The target is a ZapA family cell division protein from Pseudomonadota. The site is a mostly helical surface where charged residues flank a hydrophobic patch.

Target sequence: MANVTLTIGTRPFTVACRDGEEARLQQLGRMLDERWPGALRAAGNVPGERAMLFVALMLADALDEIQHRPPEGAAVSEPALARIADRLEALANALERDPVAG

Starting antibody Fv: VH: EVQLVESGGGLVQPGGSLKLSCAASSFNFGNAAINWVRQAPGKGLEWVARINTKAKNYDTYYADSVKDRFTISRDDSKNTAYLQMNNLKTEDTAVYYCARERIFINDYVDYWGQGTLVTVSS VL: QTVVTQEPSLTVSPGGTVTLTCGSSTGADLSGYDVNWVQQKPGQAPRGLIGSTFLRISGTPARFSGSLLGGKAALTLSGVQPEDEAEYYCLLLGSSYAVFGGGTKLTVL

Predicted complex (target, then binder):
């Protein structure tokens, strides 16, 4: 078990991961971080749960775009997108309730 | 695959008119703004016009160089945007591209068509 | 009136790192603006690389990154490949306008 620190904007978040998954988790953290400045502006420059919700919505929108392309085996993007959005929102809510989450 | 296909370019005399079409496929056209961008031979890119989504009241915007001569429009039922070009001048000679702009939380231009050539010459 | 300024040309060796900048001619701080980066290879249509200043658009290789550098927008290529030889435009998006920079011709030698 290893701990990885993800920096989203200026805020650190420590996440436990399996050994060998550190680089993957850092990659995912950079995807969130790329969206943070725009999400923060959309939330009125107030960091917190709402800004993280906008990050989640930006990711959900990107996923929905991919799943509305005609993939082999049909498009089931809306149910999958909803599940991803729900999981990301649950994460954002958990982070908001833990003021030292990082 | 997201596609934008421009058509309607051609040779026209100064003072003439042309109507360009931008046919879109493989995305929700109604959720995107559409831009026209042109490139004169050997020159850089120049923004021409934007039309917003229905949710943004189909608001339109134009570069000063084409204002009052060009009209951008869209028909969401046909997944198509249009550029009506009137009173064409030789300086309007260019390849005309349409480009998709995502209007969601942050705005950015991501996909481009292959362009259609407009030549304004006597 | 705002003019968007880019380096006219830059040269980089394969595998090298280069940073292209996009600024206002008046020196205005671009940190509050949506800056896009667009690649155009000779004889080809433009291709979106970076949106919202930082965001790699789908299909953009990881060697491209967008950032802010002293009030300018920046595009950094790390580990440049021969196929990266192209013209790169920055695009400043506003609510009622859009402005392209003059473009940077990147030569890979």
């Amino acid at each position: 078990m290893a701990n990885v620190t993800l920096t989203i904007g200026t805020r650190p978040f420590t996440v436990a991961c399996r050994d060998g998954e550190e680089a993957r988790l850092q990659q995912l953290g950079r995807m969130l971080d790329e969206r943070w400045p725009g999400a923060l502006r959309a939330a009125g420059n107030v960091p917190g749960e709402r800004a993280m919700l906008f990050v989640a919505l930006m990711l959900a929108d990107a996923l929905d775009e991919i799943q509305h392309r005609p993939p082999e085996g049909a498009a089931v993007s809306e149910p999958a997108l909803a599940r991803i959005a729900d999981r990301l929102e649950a994460l954002a809510n958990a982070l908001e309730r833990d003021p030292v989450a990082g | 695959e997201v596609q934008l296909v421009e058509s309607g370019g051609g040779l026209v005399q100064p003072g003439g008119s042309l109507k360009l079409s931008c046919a879109a496929s493989s995305f929700n056209f109604g959720n995107a703004a559409i831009n026209w961008v042109r490139q004169a031979p050997g020159k850089g890119l120049e923004w021409v016009a934007r039309i917003n989504t229905k949710a943004k009241n189909y608001d339109t915007y134009y570069a000063d160089s084409v204002k009052d001569r060009f009209t951008i429009s869209r028909d969401d039922s046909k997944n198509t945007a249009y550029l009506q070009m009137n009173n064409l001048k030789t300086e309007d000679t260019a390849v005309y591209y349409c480009a998709r702009e995502r209007i969601f939380i942050n705005d950015y231009v991501d996909y481009w068509g292959q362009g259609t050539l407009v030549t304004v010459s006597s | 009136q705002t003019v968007v300024t880019q380096e006219p040309s830059l040269t980089v060796s394969p595998g090298g790192t280069v940073t292209l900048t996009c600024g206002s001619s008046t020196g205005a701080d671009l940190s509050g603006y949506d800056v896009n980066w667009v690649q155009q290879k000779p004889g080809q249509a433009p291709r979106g690389l970076i949106g919202s200043t930082f965001l790699r658009i789908s299909g953009t290789p990881a060697r491209f990154s967008g950032s802010l550098l002293g009030g300018k927008a920046a595009l950094t290529l790390s580990g440049v490949q021969p196929e990266d030889e192209a013209e790169y435009y920055c695009l400043l998006l506003g609510s009622s306008y859009a402005v392209f920079g003059g473009g940077t011709k990147l030569t890979v030698l």

Binder residues carry H: for the heavy chain or L: for the light chain, and unprefixed residues belong to the target. Numbering is sequential along each chain. The patch comprises Phe54, Leu57 and Met58. One neighbouring stretch offers Arg30, Glu34, Arg35 and Arg41, and another offers Asp61, Asp64, Glu65, His68 and Arg69. All structures and binding effects here are computed, not measured.

## Step 1

L:Tyr33, in CDR-L1, only grazes Arg41. Is L:Tyr33Ser predicted to improve on the starting design?

Prediction: No, roughly equal. The serine hydrogen-bonds to Arg41 through its backbone, and the ring seems dispensable. The start remains the running best.

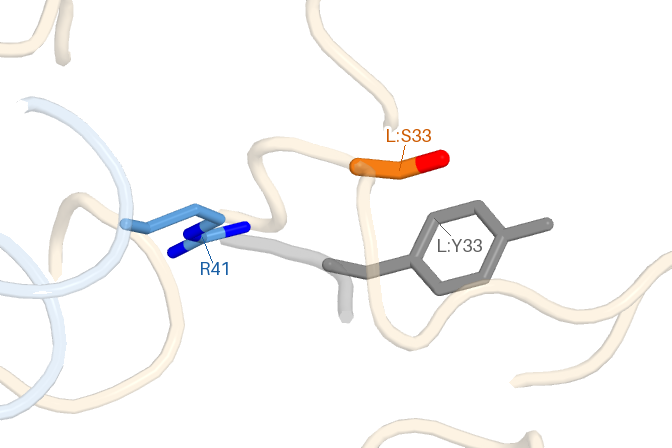
L:Tyr33Ser beside Arg41, with the old side chain gray, the new one orange and target residues blue. Dashes in these pictures mark polar contacts in a single prediction; the text follows the consensus of the predictions, so the two can differ.

## Step 2

H:Ser26 brushes Pro70, while H:Ile105 in CDR-H3 rests against Phe54 and Met58. Is H:Ser26Phe + H:Ile105Thr a help, a hindrance or neither?

Prediction: A hindrance. No reliable binding pose emerges. A small, polar threonine may suit the hydrophobic patch poorly, though the new phenylalanine could also be responsible.

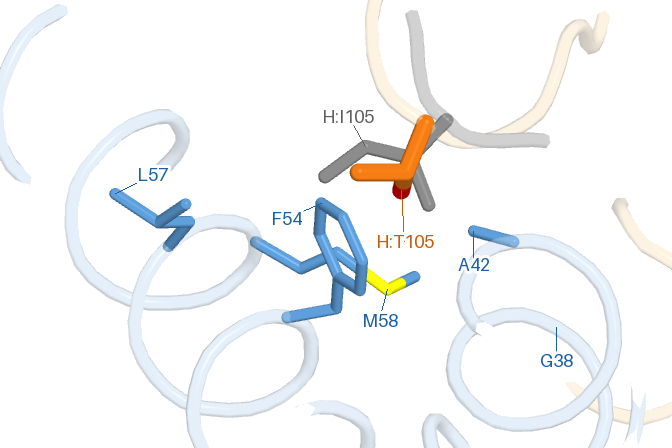
H:Ile105Thr with Phe54, Leu57 and Met58.

## Step 3

H:Asn106 lies against Gly38 and hydrogen-bonds to its backbone, and L:Phe54 sits on Pro37. Is H:Asn106Leu + L:Phe54Asp neutral for binding?

Prediction: Yes, about neutral, and the pair is not kept. The leucine contacts Gly38 and Met58, the aspartate forms a salt bridge with Arg41, and L:Ser52 hydrogen-bonds to that arginine. However, L:Asp34 loses its bridge to Arg41 and L:Leu55 leaves Arg35, so gains and losses may cancel.

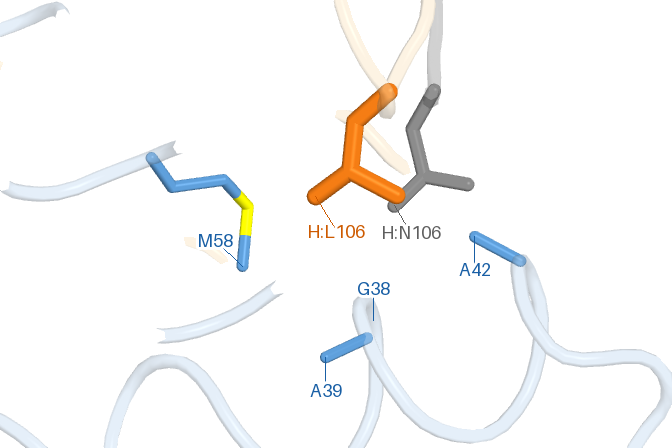
H:Asn106Leu near Gly38 and Met58, with the old binder laid onto the new pose.

## Step 4

L:Ser52, in CDR-L2, has no lasting contact with the target. Assume L:Ser52Val is introduced. Is binding predicted to drop?

Prediction: No, it rises, and this variant becomes the running best. The valine only skims Arg41, but L:Arg56 now lies against Arg30, despite their like charges, and its backbone hydrogen-bonds to Glu34. The benefit may be indirect, through how the loop settles.

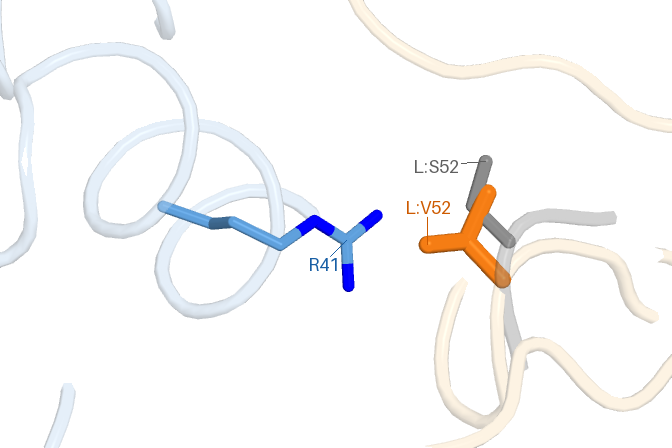
L:Ser52Val beside Arg41.

## Step 5

H:Phe27 grazes Glu65, and L:Asp34 forms a salt bridge with Arg41. L:Arg56 lies along Arg30 and Glu34, holding the latter by a salt bridge and a backbone hydrogen bond. What happens to binding with H:Phe27Arg + L:Asp34Tyr + L:Arg56Lys?

Prediction: It probably deteriorates sharply. The binder cannot be placed with confidence. Removing an acidic partner of Arg41 is a plausible cause, but the three effects cannot be separated.

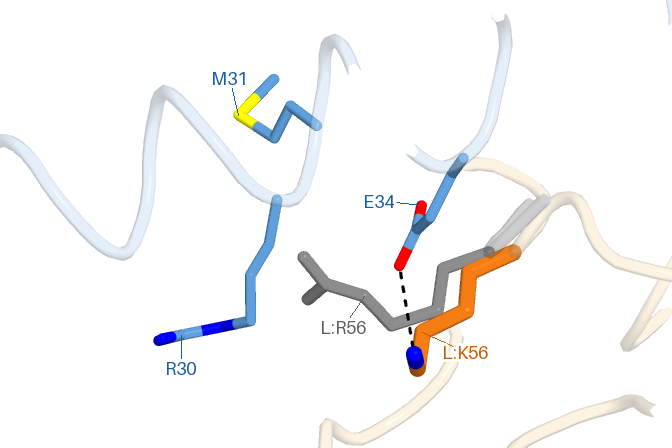
L:Arg56Lys with Arg30, Met31 and Glu34.

## Step 6

L:Leu55 leans on Arg35. Does L:Leu55Glu leave binding intact?

Prediction: No, it impairs binding severely, leaving no dependable pose. Glutamate could in principle pair with Arg35, but it gives up leucine's nonpolar surface and may be repelled by nearby Glu34.

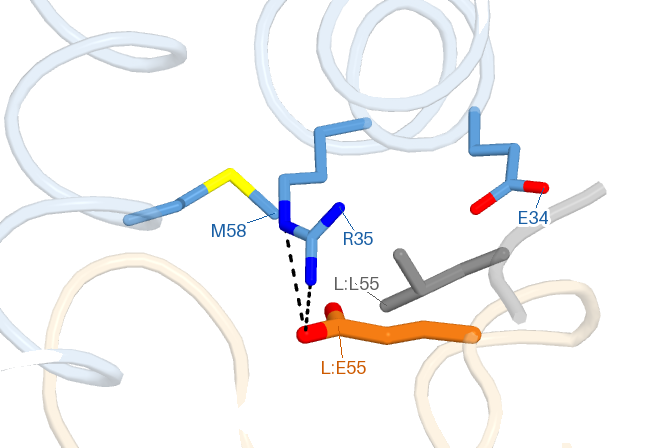
L:Leu55Glu with Glu34, Arg35 and Met58.

## Step 7

H:Ile105 nestles among Phe54, Leu57 and Met58, while L:Arg56 engages Arg30 and Glu34. Is H:Ile105Trp + L:Arg56Lys predicted to improve on the running best?

Prediction: No, a large step backward, with no convincing complex. Tryptophan is hydrophobic but may be too bulky for the patch, and the lysine may add to the cost.

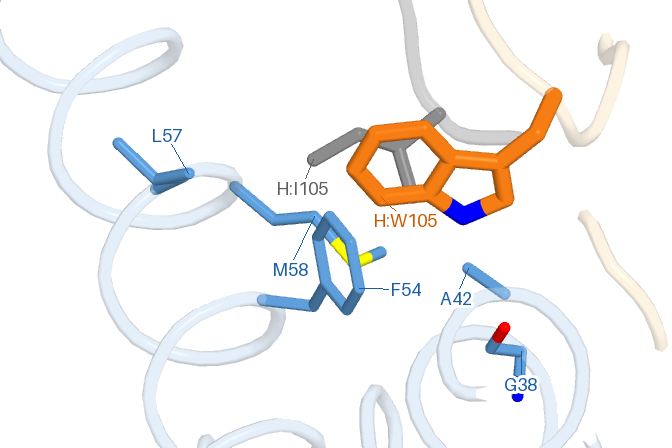
H:Ile105Trp laid onto the earlier design's pose, near Phe54, Leu57 and Met58.

## Step 8

In the running best, the backbone of H:Ser26 hydrogen-bonds to Arg69, and L:Leu55 contacts Arg35. What is your verdict on H:Ser26Thr + L:Leu55Arg: help, hindrance or neither?

Prediction: A hindrance. Neither new residue keeps a stable hold on the target, and Arg30 loses its packing with L:Arg56 and its hydrogen bonds to the backbones of L:Ala62 and L:Phe64. A positive charge facing Arg35 may unsettle this region, though the threonine could contribute.

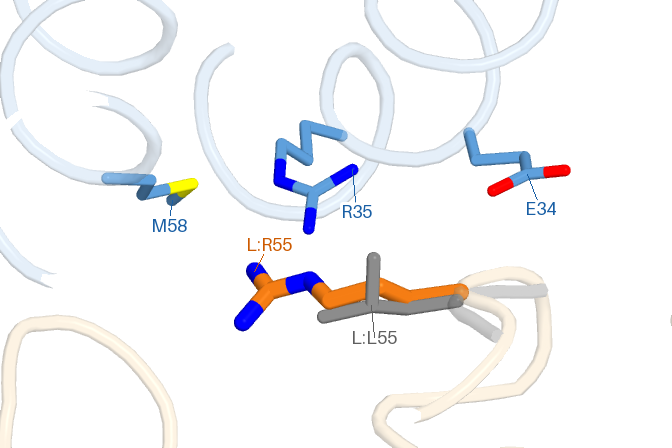
L:Leu55Arg with Glu34, Arg35 and Met58.

## Step 9

Assume L:Leu55Tyr replaces the leucine resting on Arg35. Is binding predicted to drop?

Prediction: Yes, steeply, and the pose becomes uncertain. Tyrosine is uncharged, which suggests that shape matters here too: a large, rigid ring may not fit.

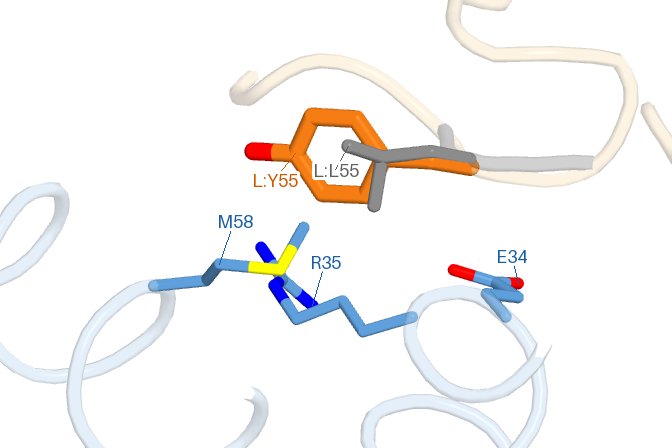
L:Leu55Tyr laid onto the earlier design's pose, near Glu34, Arg35 and Met58.

## Step 10

H:Phe27, in CDR-H1, lightly touches Glu65, while H:Ala55, in CDR-H2, has no consistent target contact. What happens to binding with H:Phe27Tyr + H:Ala55Ser?

Prediction: It probably improves, and both mutations join the running best. The tyrosine hydrogen-bonds to Asp64 and lies against Glu65 and His68. H:Asn28 gains a hydrogen bond to Glu65, while L:Phe54 loses contact with Glu34. Since the serine finds no steady partner, tyrosine's hydroxyl is the likelier explanation, though it is not tested alone.

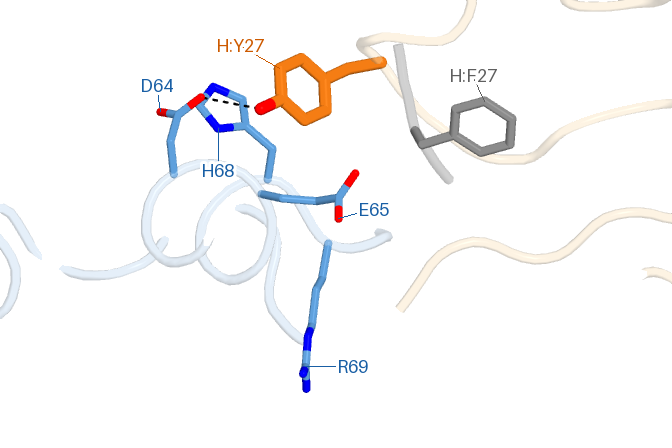
H:Phe27Tyr with Asp64, Glu65, His68 and Arg69.

## Step 11

H:Tyr27 hydrogen-bonds to Asp64, H:Asn106 does so to the Gly38 backbone, and L:Phe54 covers Pro37. Is H:Tyr27Phe + H:Asn106Pro + L:Phe54Asp a neutral change?

Prediction: No, it is strongly detrimental, and no trustworthy pose results. The hydroxyl and amide behind those bonds are gone, and proline may distort CDR-H3, but no single mutation can be blamed.

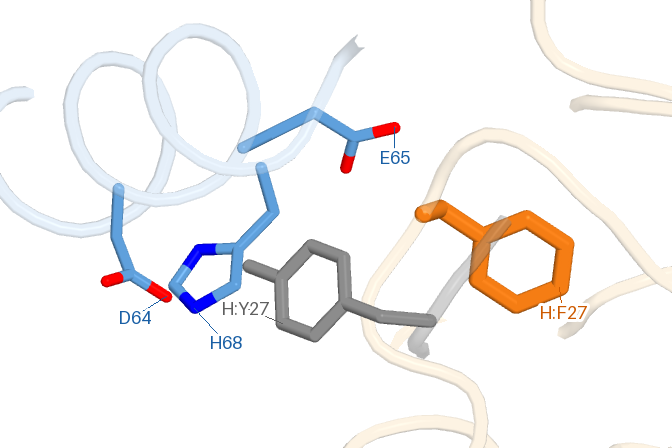
H:Tyr27Phe with Asp64, Glu65 and His68.

## Step 12

L:Arg56 spans Arg30 and Glu34. Does L:Arg56Lys alone leave binding intact?

Prediction: No, it impairs binding. Lysine keeps the packing and salt bridge with Glu34 but loses the backbone hydrogen bond and the Arg30 contact. L:Ala62 and L:Phe64 also release Arg30. Charge alone seems insufficient, perhaps because arginine's flat guanidinium group can lie against another arginine.

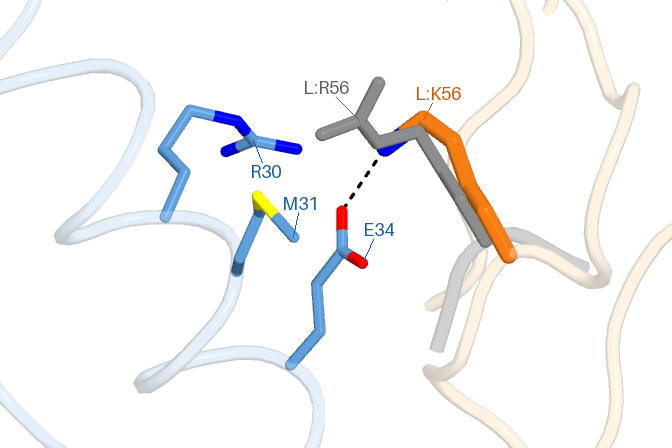
L:Arg56Lys beside Arg30, Met31 and Glu34.

## Step 13

H:Tyr27 contacts Asp64, Glu65 and His68, and H:Ile105 occupies the hydrophobic patch. Is H:Tyr27Phe + H:Ile105Pro predicted to be an improvement?

Prediction: No, a major step backward, without a well-defined pose. Proline constrains the backbone and probably covers less of the patch, while phenylalanine cannot make the hydroxyl's bond to Asp64. Either could matter.

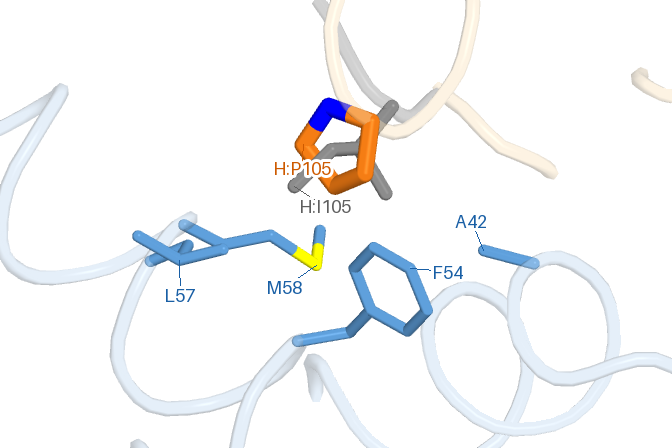
H:Ile105Pro with Ala42, Phe54, Leu57 and Met58.

## Step 14

H:Arg100 forms a salt bridge with Glu65, which the ring of H:Tyr27 also touches. Is H:Tyr27Asn + H:Arg100Gln a help, a hindrance or neither?

Prediction: A serious hindrance. The asparagine hydrogen-bonds to the His68 backbone and H:Arg102 to the Asp61 backbone, but the glutamine finds no regular partner. These bonds apparently cannot replace the salt bridge and the tyrosine's contacts.

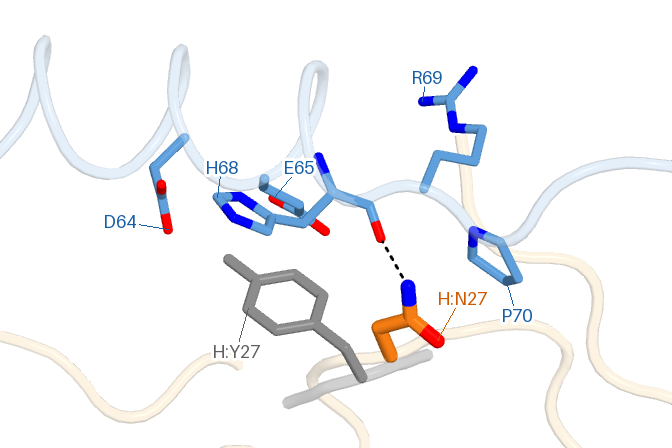
H:Tyr27Asn with Asp64, Glu65, His68, Arg69 and Pro70.

## Step 15

H:Arg102 forms salt bridges with Asp61 and Glu65, L:Val52 skims Arg41, and L:Leu55 rests on Arg35. Is H:Arg102Asn + L:Val52Asp + L:Leu55Gln neutral for binding?

Prediction: No, it is beneficial, and all three are carried forward. In a shifted pose, the aspartate forms a salt bridge with Arg41, the glutamine lies against Glu34 and Arg35, and the new asparagine just brushes Asp61. H:Asn106 moves from Gly38 to Met58, H:Glu1 meets Arg69, and H:Asp110 no longer sits close to Glu65. The new bridge and eased repulsion may outweigh the lost bridges, though each mutation's share is unknown.

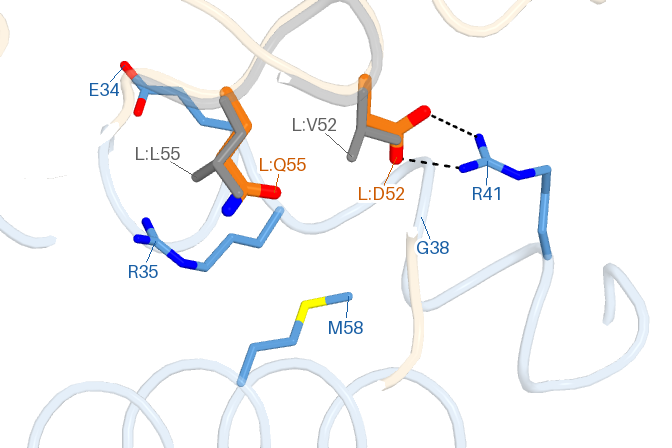
L:Leu55Gln and L:Val52Asp with Glu34, Arg35 and Arg41.

## Step 16

H:Asn106 now sits against Met58. Assume H:Asn106Leu is introduced. Is binding predicted to drop?

Prediction: Yes, greatly. Leucine touches both Gly38 and Met58, but the pose moves, H:Asp110 again approaches the like-charged Glu65, and L:Arg56 and L:Ala62 lose Arg30. These distant changes may explain the cost. The same mutation is part of a neutral pair in step 3, so its effect probably depends on the surrounding residues.

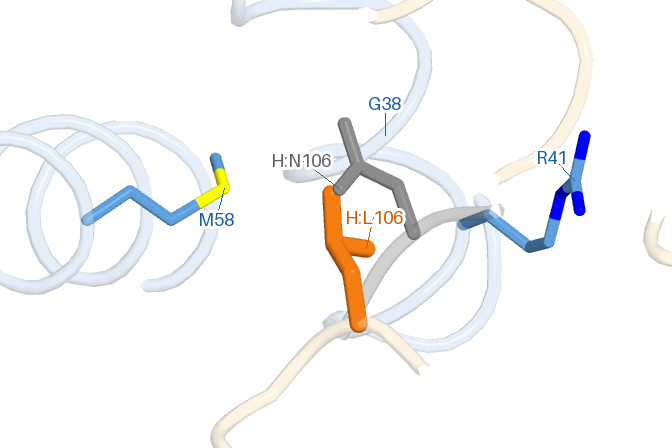
H:Asn106Leu with Gly38, Arg41 and Met58.

## Step 17

L:Phe54 covers Pro37, and L:Gln55 contacts Glu34 and Arg35. Does L:Phe54Asp + L:Gln55Leu leave binding intact?

Prediction: No, it impairs binding heavily. The binder shifts, with the new aspartate bridging to Arg41, the L:Asp52 backbone bonding to that arginine, and the leucine meeting Met58. H:Asn106 loses Met58, H:Glu1 loses Arg69, and L:Arg56 draws away from Arg30. Unlike in step 3, L:Asp52 already serves Arg41, so another acid may not repay the lost packing.

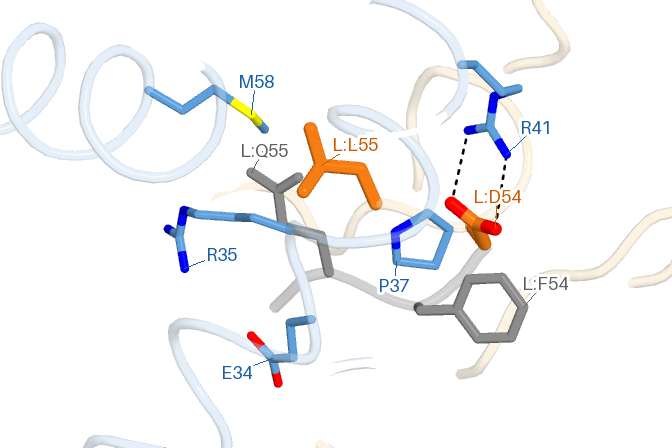
L:Gln55Leu and L:Phe54Asp with Glu34, Arg35, Pro37, Arg41 and Met58.

## What the predictions favor

The overall best is the step 15 design, predicted to bind far better than the start and modelled with a confident interface. Relative to the start, it carries H:Phe27Tyr + H:Ala55Ser + H:Arg102Asn + L:Ser52Asp + L:Leu55Gln.

Its sequence: VH: EVQLVESGGGLVQPGGSLKLSCAASSYNFGNAAINWVRQAPGKGLEWVARINTKSKNYDTYYADSVKDRFTISRDDSKNTAYLQMNNLKTEDTAVYYCARENIFINDYVDYWGQGTLVTVSS VL: QTVVTQEPSLTVSPGGTVTLTCGSSTGADLSGYDVNWVQQKPGQAPRGLIGDTFQRISGTPARFSGSLLGGKAALTLSGVQPEDEAEYYCLLLGSSYAVFGGGTKLTVL

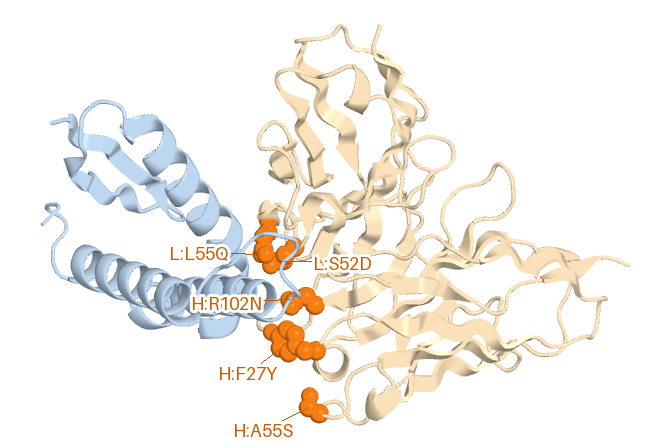
The whole final complex, with the target pale blue, the binder pale orange and side chains that differ from the start as orange spheres.

On the heavy chain, the predictions favor nonpolar cover for the patch, with H:Phe104 on Leu57 and H:Ile105 on Phe54 and Met58, alongside asparagine at H:106. The acidic stretch suits hydrogen-bond donors at H:Tyr27 and H:Asn28 and a positive charge at H:Arg100, whereas the charge at H:102 can be spared in the best design.

On the light chain, they favor an acid facing Arg41, as at L:Asp52, a ring over Pro37 at L:Phe54, and an uncharged, medium-sized residue such as glutamine or leucine at L:55. Arginine at L:56 engages both Glu34 and Arg30, while nearby framework backbone also holds Arg30.

The clearest things to avoid, each modelled alone, are glutamate or tyrosine at L:55, lysine at L:56 and, in the best design, leucine at H:106. Combined mutations also argue, less directly, against arginine at L:55 and against threonine, tryptophan or proline at H:105.